The target was a DinI family protein from Pasteurellaceae, possibly a single domain of it.

Target sequence: MMQQSIDLALLKPQSIKEPQFLKAIAIVEEKLKQEYPNAIVRVRQSPSMSGLSVFGFGKNGRKEIEFFLENLFNDSYLFDEY

Starting nanobody (VHH), numbered sequentially along the chain: EVQLVESGGGLVQAGGFLRLSCELRGSTLGGYVDAWFRQAPGKEREFVAGMDWNGNTIEFVKGRFTISRDNAKSTVYLQMSSLKPEDTAIYFCARGPGFFSLIVGDRVDYWGRGTQVTVSS

Co-folded model of the target and the binder:
Amino acid sequence: MMQQSIDLALLKPQSIKEPQFLKAIAIVEEKLKQEYPNAIVRVRQSPSMSGLSVFGFGKNGRKEIEFFLENLFNDSYLFDEY
Amino acid sequence: EVQLVESGGGLVQAGGFLRLSCELRGSTLGGYVDAWFRQAPGKEREFVAGMDWNGNTIEFVKGRFTISRDNAKSTVYLQMSSLKPEDTAIYFCARGPGFFSLIVGDRVDYWGRGTQVTVSS
Repeated sequence: MMQQSIDLALLKPQSIKEPQFLKAIAIVEEKLKQEYPNAIVRVRQSPSMSGLSVFGFGKNGRKEIEFFLENLFNDSYLFDEY
Repeated sequence: EVQLVESGGGLVQAGGFLRLSCELRGSTLGGYVDAWFRQAPGKEREFVAGMDWNGNTIEFVKGRFTISRDNAKSTVYLQMSSLKPEDTAIYFCARGPGFFSLIVGDRVDYWGRGTQVTVSS
């Protein structure tokens, strides 16, 4: 049985300070781990480009994960500063 | 065919204010996210703010930049306050299918041509 994995690379916007950005991407990682508990999940800062890599979920797995991420990003709390 | 036309850029002193406008020409139906990006010299183009079809917003320059929309005028605005020299960039309006696609997926359905904002100290 193929190991499921999700790798999400994110460029930090210039306008967001690094500690806040790292906190936001940790939240995204936690939410992905909660939704896909059998997957190896990594959400990381990338110096050059953003990207999503998905393995082991079958033909429609990427689309389903993209839909989950769209809904998660529609929750504006990810990038709020308290 | 959809066109996005920005206006309102210019030269402003630090601490100043600008309002950028993006007029949507043409018709799109259904749910879209309208967004502002910027590109400073030597830097990658970055998302600044966006608003979805329900009015939910993501604003990366919290407390200083606010996105708004006037549906009757088919116009999206970026209200910029407390401007700093590091805000100097070409500002682009854009439209795409969702926040994730715009911010991470780099999937933009339509780009404007951009408007220059220069903030002097």

All structures and effects on binding described here came from computational prediction and are presumably reasonable estimates, but none was measured.

The first candidate, D52N in CDR2, was predicted to be beneficial. The binder's Asp52 had made no consistent contact with the target, whereas Asn52 formed a hydrogen bond with target Asn74. Asparagine is nearly the same shape as aspartate, but it is uncharged and its amide can donate hydrogen bonds, which probably suited this polar spot better. The candidate became the parent, the design on which further edits were made.

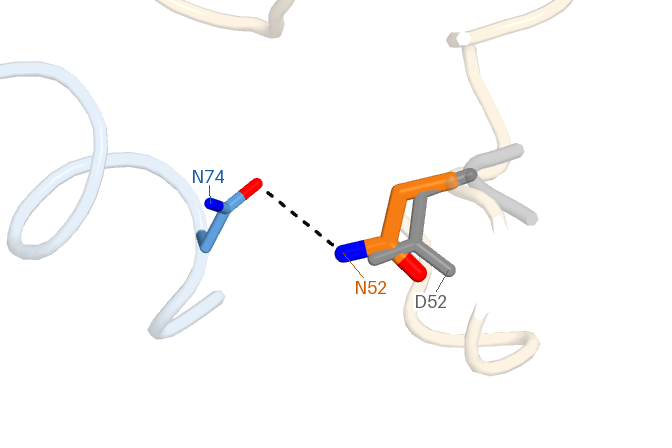
D52N near target Asn74, with the old side chain in gray, the new one in orange and target residues in blue. Throughout, dashed lines are the polar contacts of just the one model drawn; only those that persist from model to model count as bonds in the text.

N56S, also in CDR2, was predicted to be neutral. The binder's Asn56 had only grazed target Asn74, and the shorter serine made no lasting contact. Giving up so marginal an interaction apparently cost little, and the parent was retained.

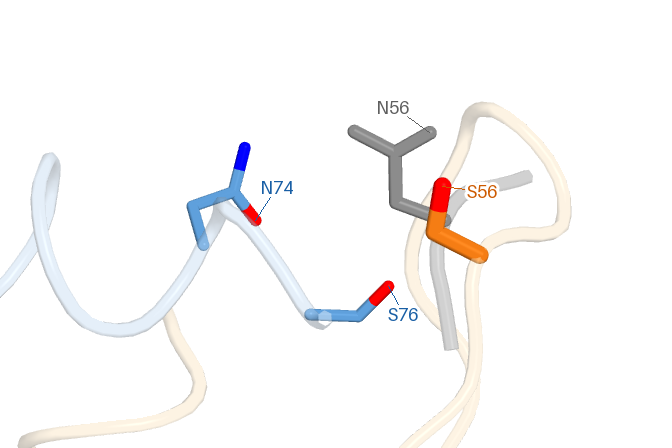
N56S, shown with target Asn74 and Ser76.

F100L in CDR3 produced a large predicted loss. In the parent, Phe100 lay against target Leu8 and Leu52 from the strands and Leu69, Glu70 and Phe73 from a helix, while its backbone hydrogen-bonded to Glu70. With leucine, the binder could no longer be placed reliably on the target. Leucine is also hydrophobic, so the result suggested that this largely nonpolar site needed the size and flat face of the aromatic ring. The edit was discarded.

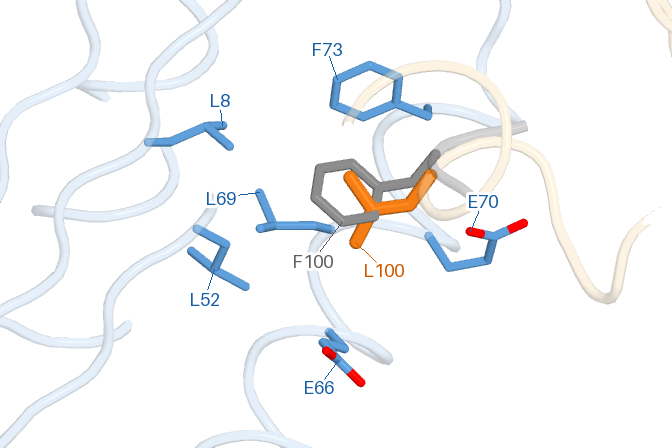
F100L, shown with target Leu8, Leu52, Glu66, Leu69, Glu70 and Phe73.

The CDR3 candidate V104D scored far below the parent. Binder Val104, which had contacted target Leu10 and Phe73 in the starting design, rested against Ser50 in the parent. The aspartate variant gave no dependable model of the complex. A carboxylate is costly to remove from water, and placing one near this partly hydrophobic surface may have been the problem. The edit was not kept.

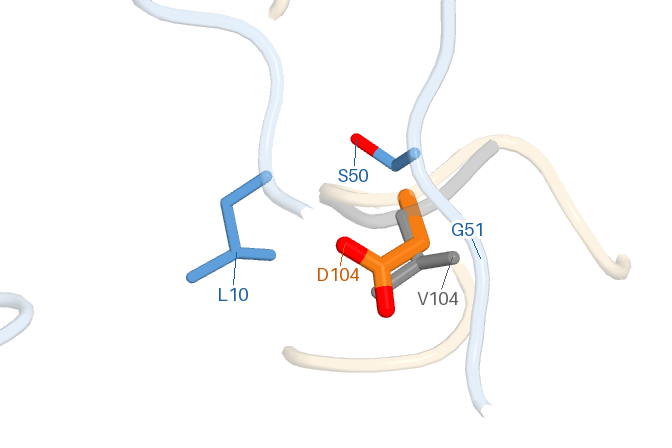
V104D laid onto the parent's pose, with target Leu10, Ser50 and Gly51.

I103G was predicted to be strongly deleterious. Ile103 in CDR3 had packed against the ring of target Phe73, and with glycine the binding mode became uncertain. Removing the side chain eliminated that hydrophobic contact and may also have made the loop more flexible. The parent kept its isoleucine.

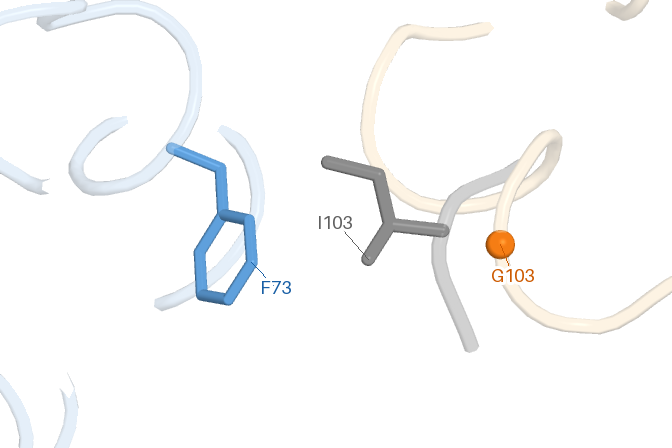
I103G laid onto the parent's pose, with target Phe73.

A large predicted loss followed from F99K. The binder's Phe99, in CDR3, had lain against target Phe73 and Asn74 and made a backbone hydrogen bond to Glu70. The lysine variant had no well-defined position on the target. Although a positive charge might seem attractive near Glu70, a flexible, charged chain was probably a poor substitute for a ring packed against Phe73. The candidate was dropped.

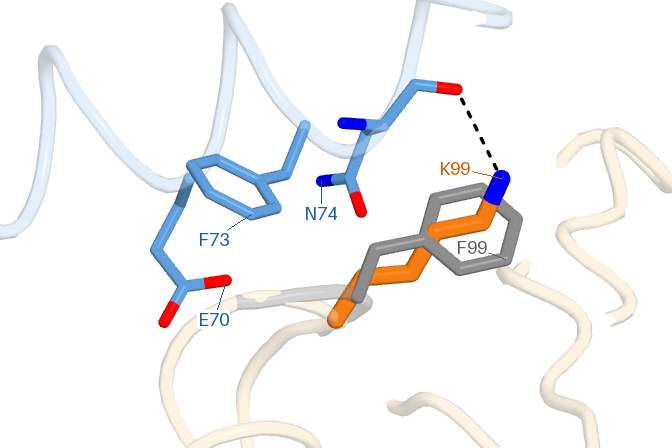
F99K, shown with target Glu70, Phe73 and Asn74.

G98D, one position earlier in CDR3, also scored far below the parent. Gly98 had only brushed target Glu70, yet no reliable complex was obtained with aspartate. So light a contact did not explain the size of the effect. The added side chain may have crowded the interface or disturbed the loop just ahead of Phe99 and Phe100, with repulsion from Glu70 at most part of the cause. Glycine was retained.

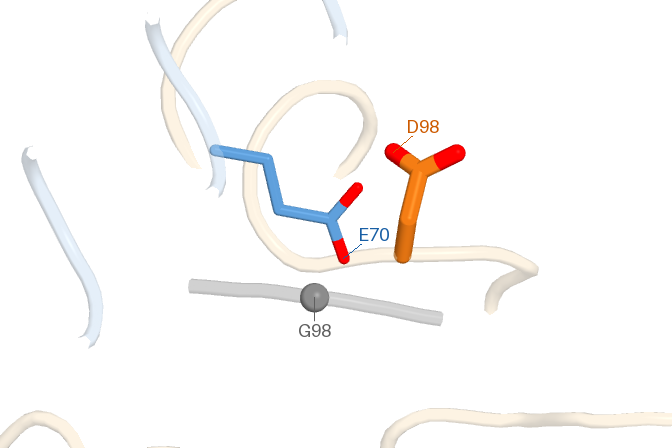
G98D, shown with target Glu70.

For W53S in CDR2, the prediction was essentially unchanged. The binder's Trp53 had made only glancing contact with target Asn74, and serine made no persistent contact. The large indole ring therefore appeared to contribute little in this parent, in contrast to the closely packed rings of CDR3. The edit was not carried forward.

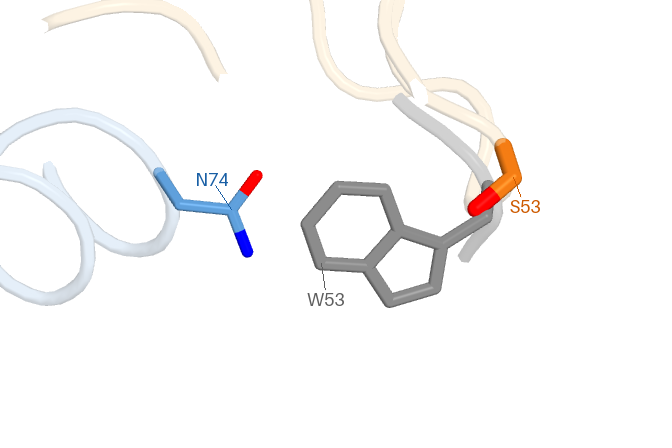
W53S, shown with target Asn74.

I103A gave a large predicted loss. As with glycine, replacing the binder's Ile103, which packed against target Phe73, left the complex without a trustworthy pose. Alanine restricts the backbone more than glycine does, so flexibility alone was an unlikely explanation for the two results. More probably, a methyl group was too short to cover Phe73, and the position needed hydrophobic bulk. The parent was unchanged.

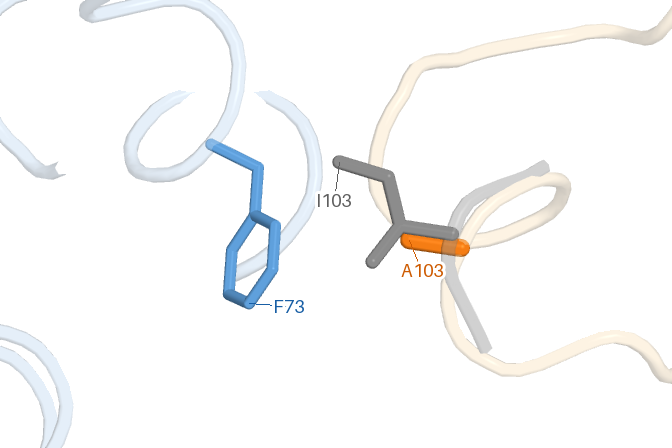
I103A, shown with target Phe73.

The candidate V104T scored above the parent. The binder's Thr104 packed against target Ser50 just as valine had. New contacts appeared in the framework, where Glu46 packed against target Pro13, Phe60 packed against Ser15, and the backbone of Phe47 hydrogen-bonded to Ser15. Threonine keeps the branched shape of valine and adds a hydroxyl without the charge of aspartate, which may have suited a position beside a serine. Because the local contact was unchanged, however, the gain might have reflected a small adjustment of the whole binder. This candidate, D52N+V104T, became the parent.

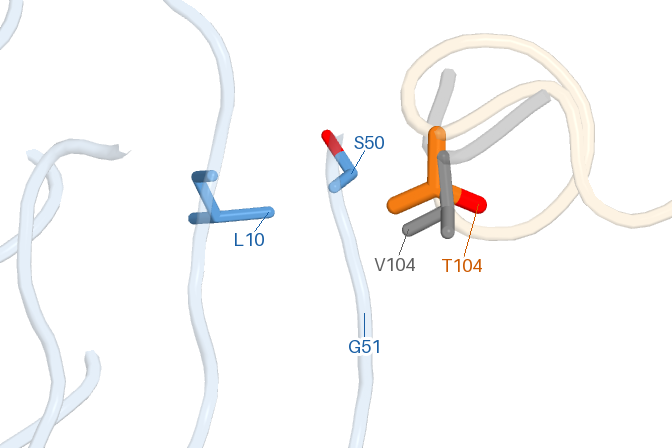
V104T, shown with target Leu10, Ser50 and Gly51.

G98S was predicted to be neutral. The binder's Gly98 had lightly touched target Glu70 and Asn74, whereas Ser98 hydrogen-bonded to Glu66, and the binder shifted on the target. Binder Thr57 and Phe60 gained backbone hydrogen bonds to target Asn74 and Ser15, respectively, and binder Ile58 packed against Phe73. In exchange, binder Glu46 lost its packing against Pro13 and Gln14, and Phe47 lost its bond to Ser15. A small side chain thus seemed to be accommodated through a rearrangement whose gains and losses balanced. The edit was not adopted.

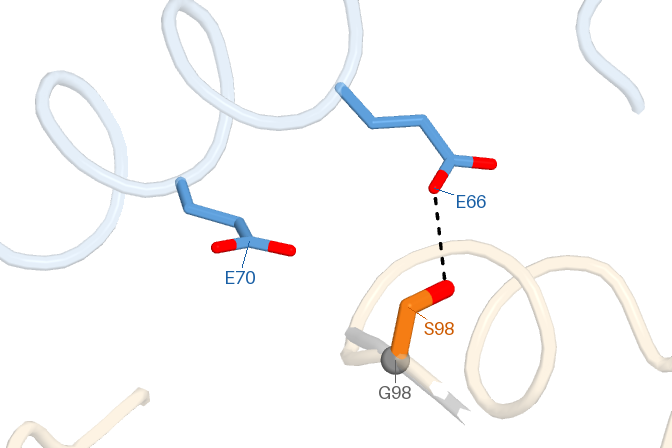
G98S, with the parent laid onto the new pose and target Glu66 and Glu70 drawn.

S101L in CDR3 was predicted to be deleterious. The binder's Ser101 had hydrogen-bonded to target Glu70 through both its backbone and its hydroxyl, and leucine preserved only the backbone interaction. The loss was consistent with placing a nonpolar side chain beside a carboxylate that had previously had a polar partner. The parent was kept.

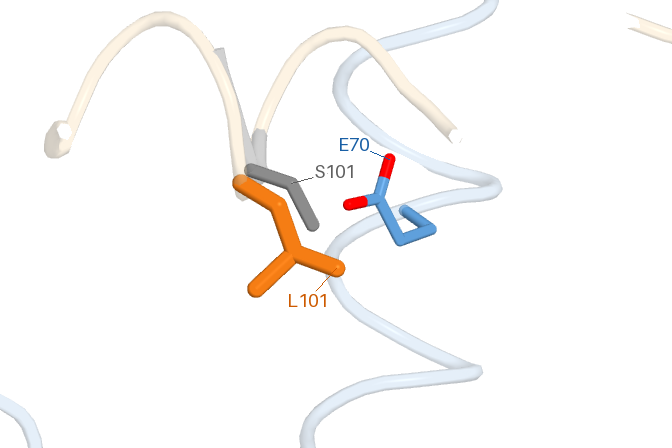
S101L, shown with target Glu70.

With G98N, the candidate scored far below the parent. The slight contacts of binder Gly98 with target Glu70 and Asn74 gave way to a complex that could not be modelled with confidence. Asparagine is uncharged, so its resemblance to aspartate in outcome pointed to size or backbone geometry more than to charge repulsion. The edit was rejected.

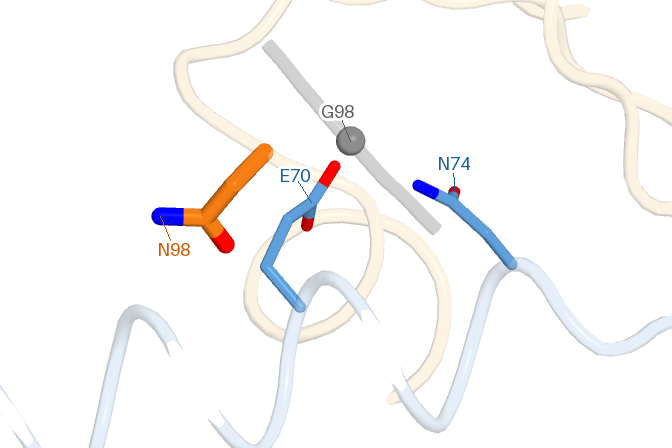
G98N, shown with target Glu70 and Asn74.

G98K was predicted to be strongly deleterious. Lysine could in principle have paired with target Glu70, which binder Gly98 had just touched along with Asn74, but no stable binding mode emerged. Acidic, neutral and basic side chains larger than serine had now all produced large predicted losses here. The simplest inference was that the position had very little room, and Gly98 stayed.

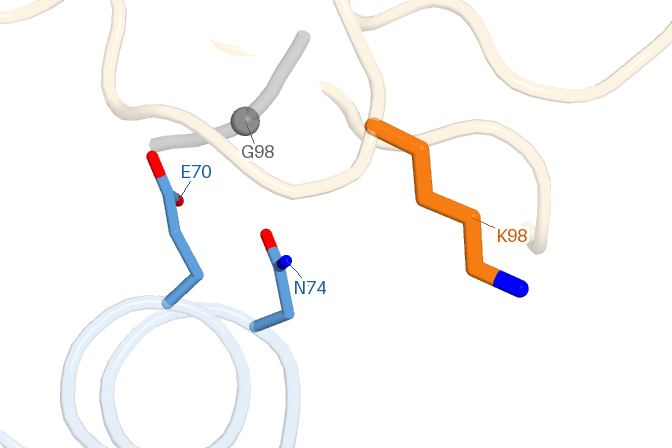
G98K laid onto the parent's pose, with target Glu70 and Asn74.

S101R yielded a predicted gain. The binder's Arg101 kept the backbone hydrogen bond to target Glu70 and replaced the hydroxyl interaction of serine with a salt bridge to Glu66, about one helical turn away. Arginine is larger than leucine, so the earlier loss at this position was unlikely to have been a simple matter of bulk. This acidic face of the helix appeared to favor a hydrogen-bond donor, particularly a long, positively charged one. The parent became D52N+V104T+S101R.

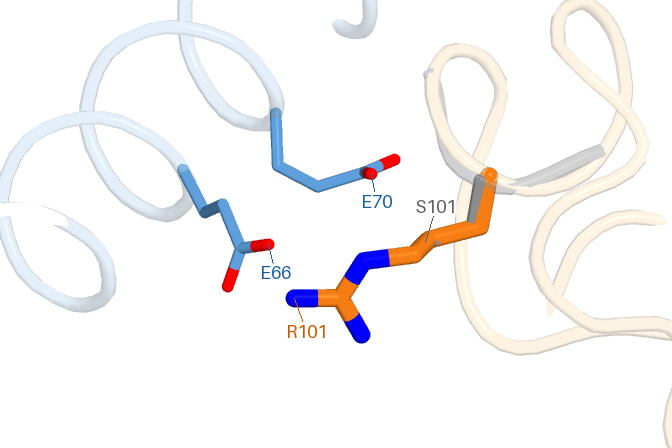
S101R, shown with target Glu66 and Glu70.

D106F in CDR3 was predicted to be beneficial. The binder's Asp106 had made no consistent contact, whereas Phe106 packed against target Ser50, Gly51 and Leu52, where a loop leads into a strand. Glycine leaves the backbone accessible to a flat ring, and the neighboring leucine offers a hydrophobic surface, so the added packing plausibly accounted for the gain. Elsewhere, binder Arg101 moved its salt bridge from target Glu66 to Glu70, and framework Lys62 gained a hydrogen bond to the backbone of target Phe79. The edit was carried forward.

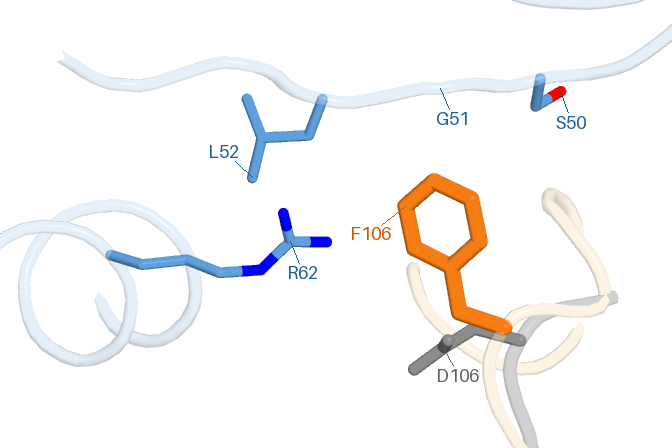
D106F, shown with target Ser50, Gly51, Leu52 and Arg62.

The best design overall was D52N+S101R+V104T+D106F, which scored far above the starting nanobody and had a confidently predicted interface.

Final sequence: EVQLVESGGGLVQAGGFLRLSCELRGSTLGGYVDAWFRQAPGKEREFVAGMNWNGNTIEFVKGRFTISRDNAKSTVYLQMSSLKPEDTAIYFCARGPGFFRLITGFRVDYWGRGTQVTVSS

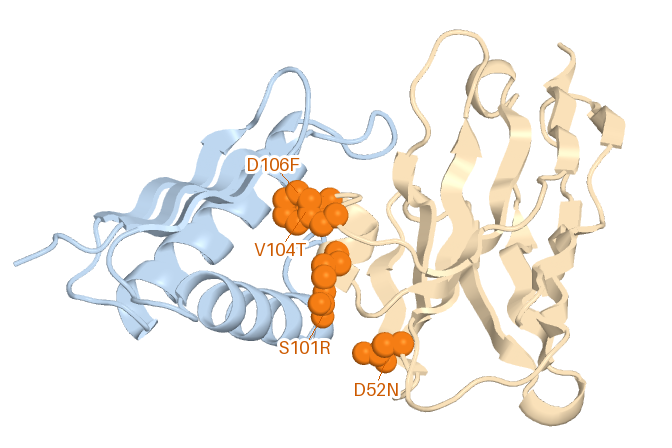
The final complex, with the target in pale blue, the binder in pale orange and the side chains that differ from the start as orange spheres.

Taken together, the predictions favored a binder whose CDR3 covered the hydrophobic surface around target Leu8, Leu69 and Phe73 while its backbone hydrogen-bonded to Glu70. They favored aromatic rings at binder positions 99 and 100 and a bulky hydrophobic side chain, isoleucine, at 103. Around this core, the preferred residues were arginine at 101 for the acidic Glu66 and Glu70, a small, uncharged threonine at 104 beside Ser50, and phenylalanine at 106 over Ser50, Gly51 and Leu52.

In CDR2, the predictions favored a neutral amide at 52, which bonded to the backbone of target Asn74 in the final model. Binder Trp53 and Asn56 also contacted Asn74 in that model, although each had tolerated serine in an earlier parent. Binder Lys43, Glu46, Ile58, Phe60 and Lys62 formed a further patch against the target loops around Pro13 and Phe79, but no edit tested their importance.

The predictions argued against shrinking the side chains at binder positions 100 and 103, introducing lysine at 99 or aspartate at 104, and placing a nonpolar residue such as leucine at 101. At position 98, they favored nothing larger than serine, whatever its charge.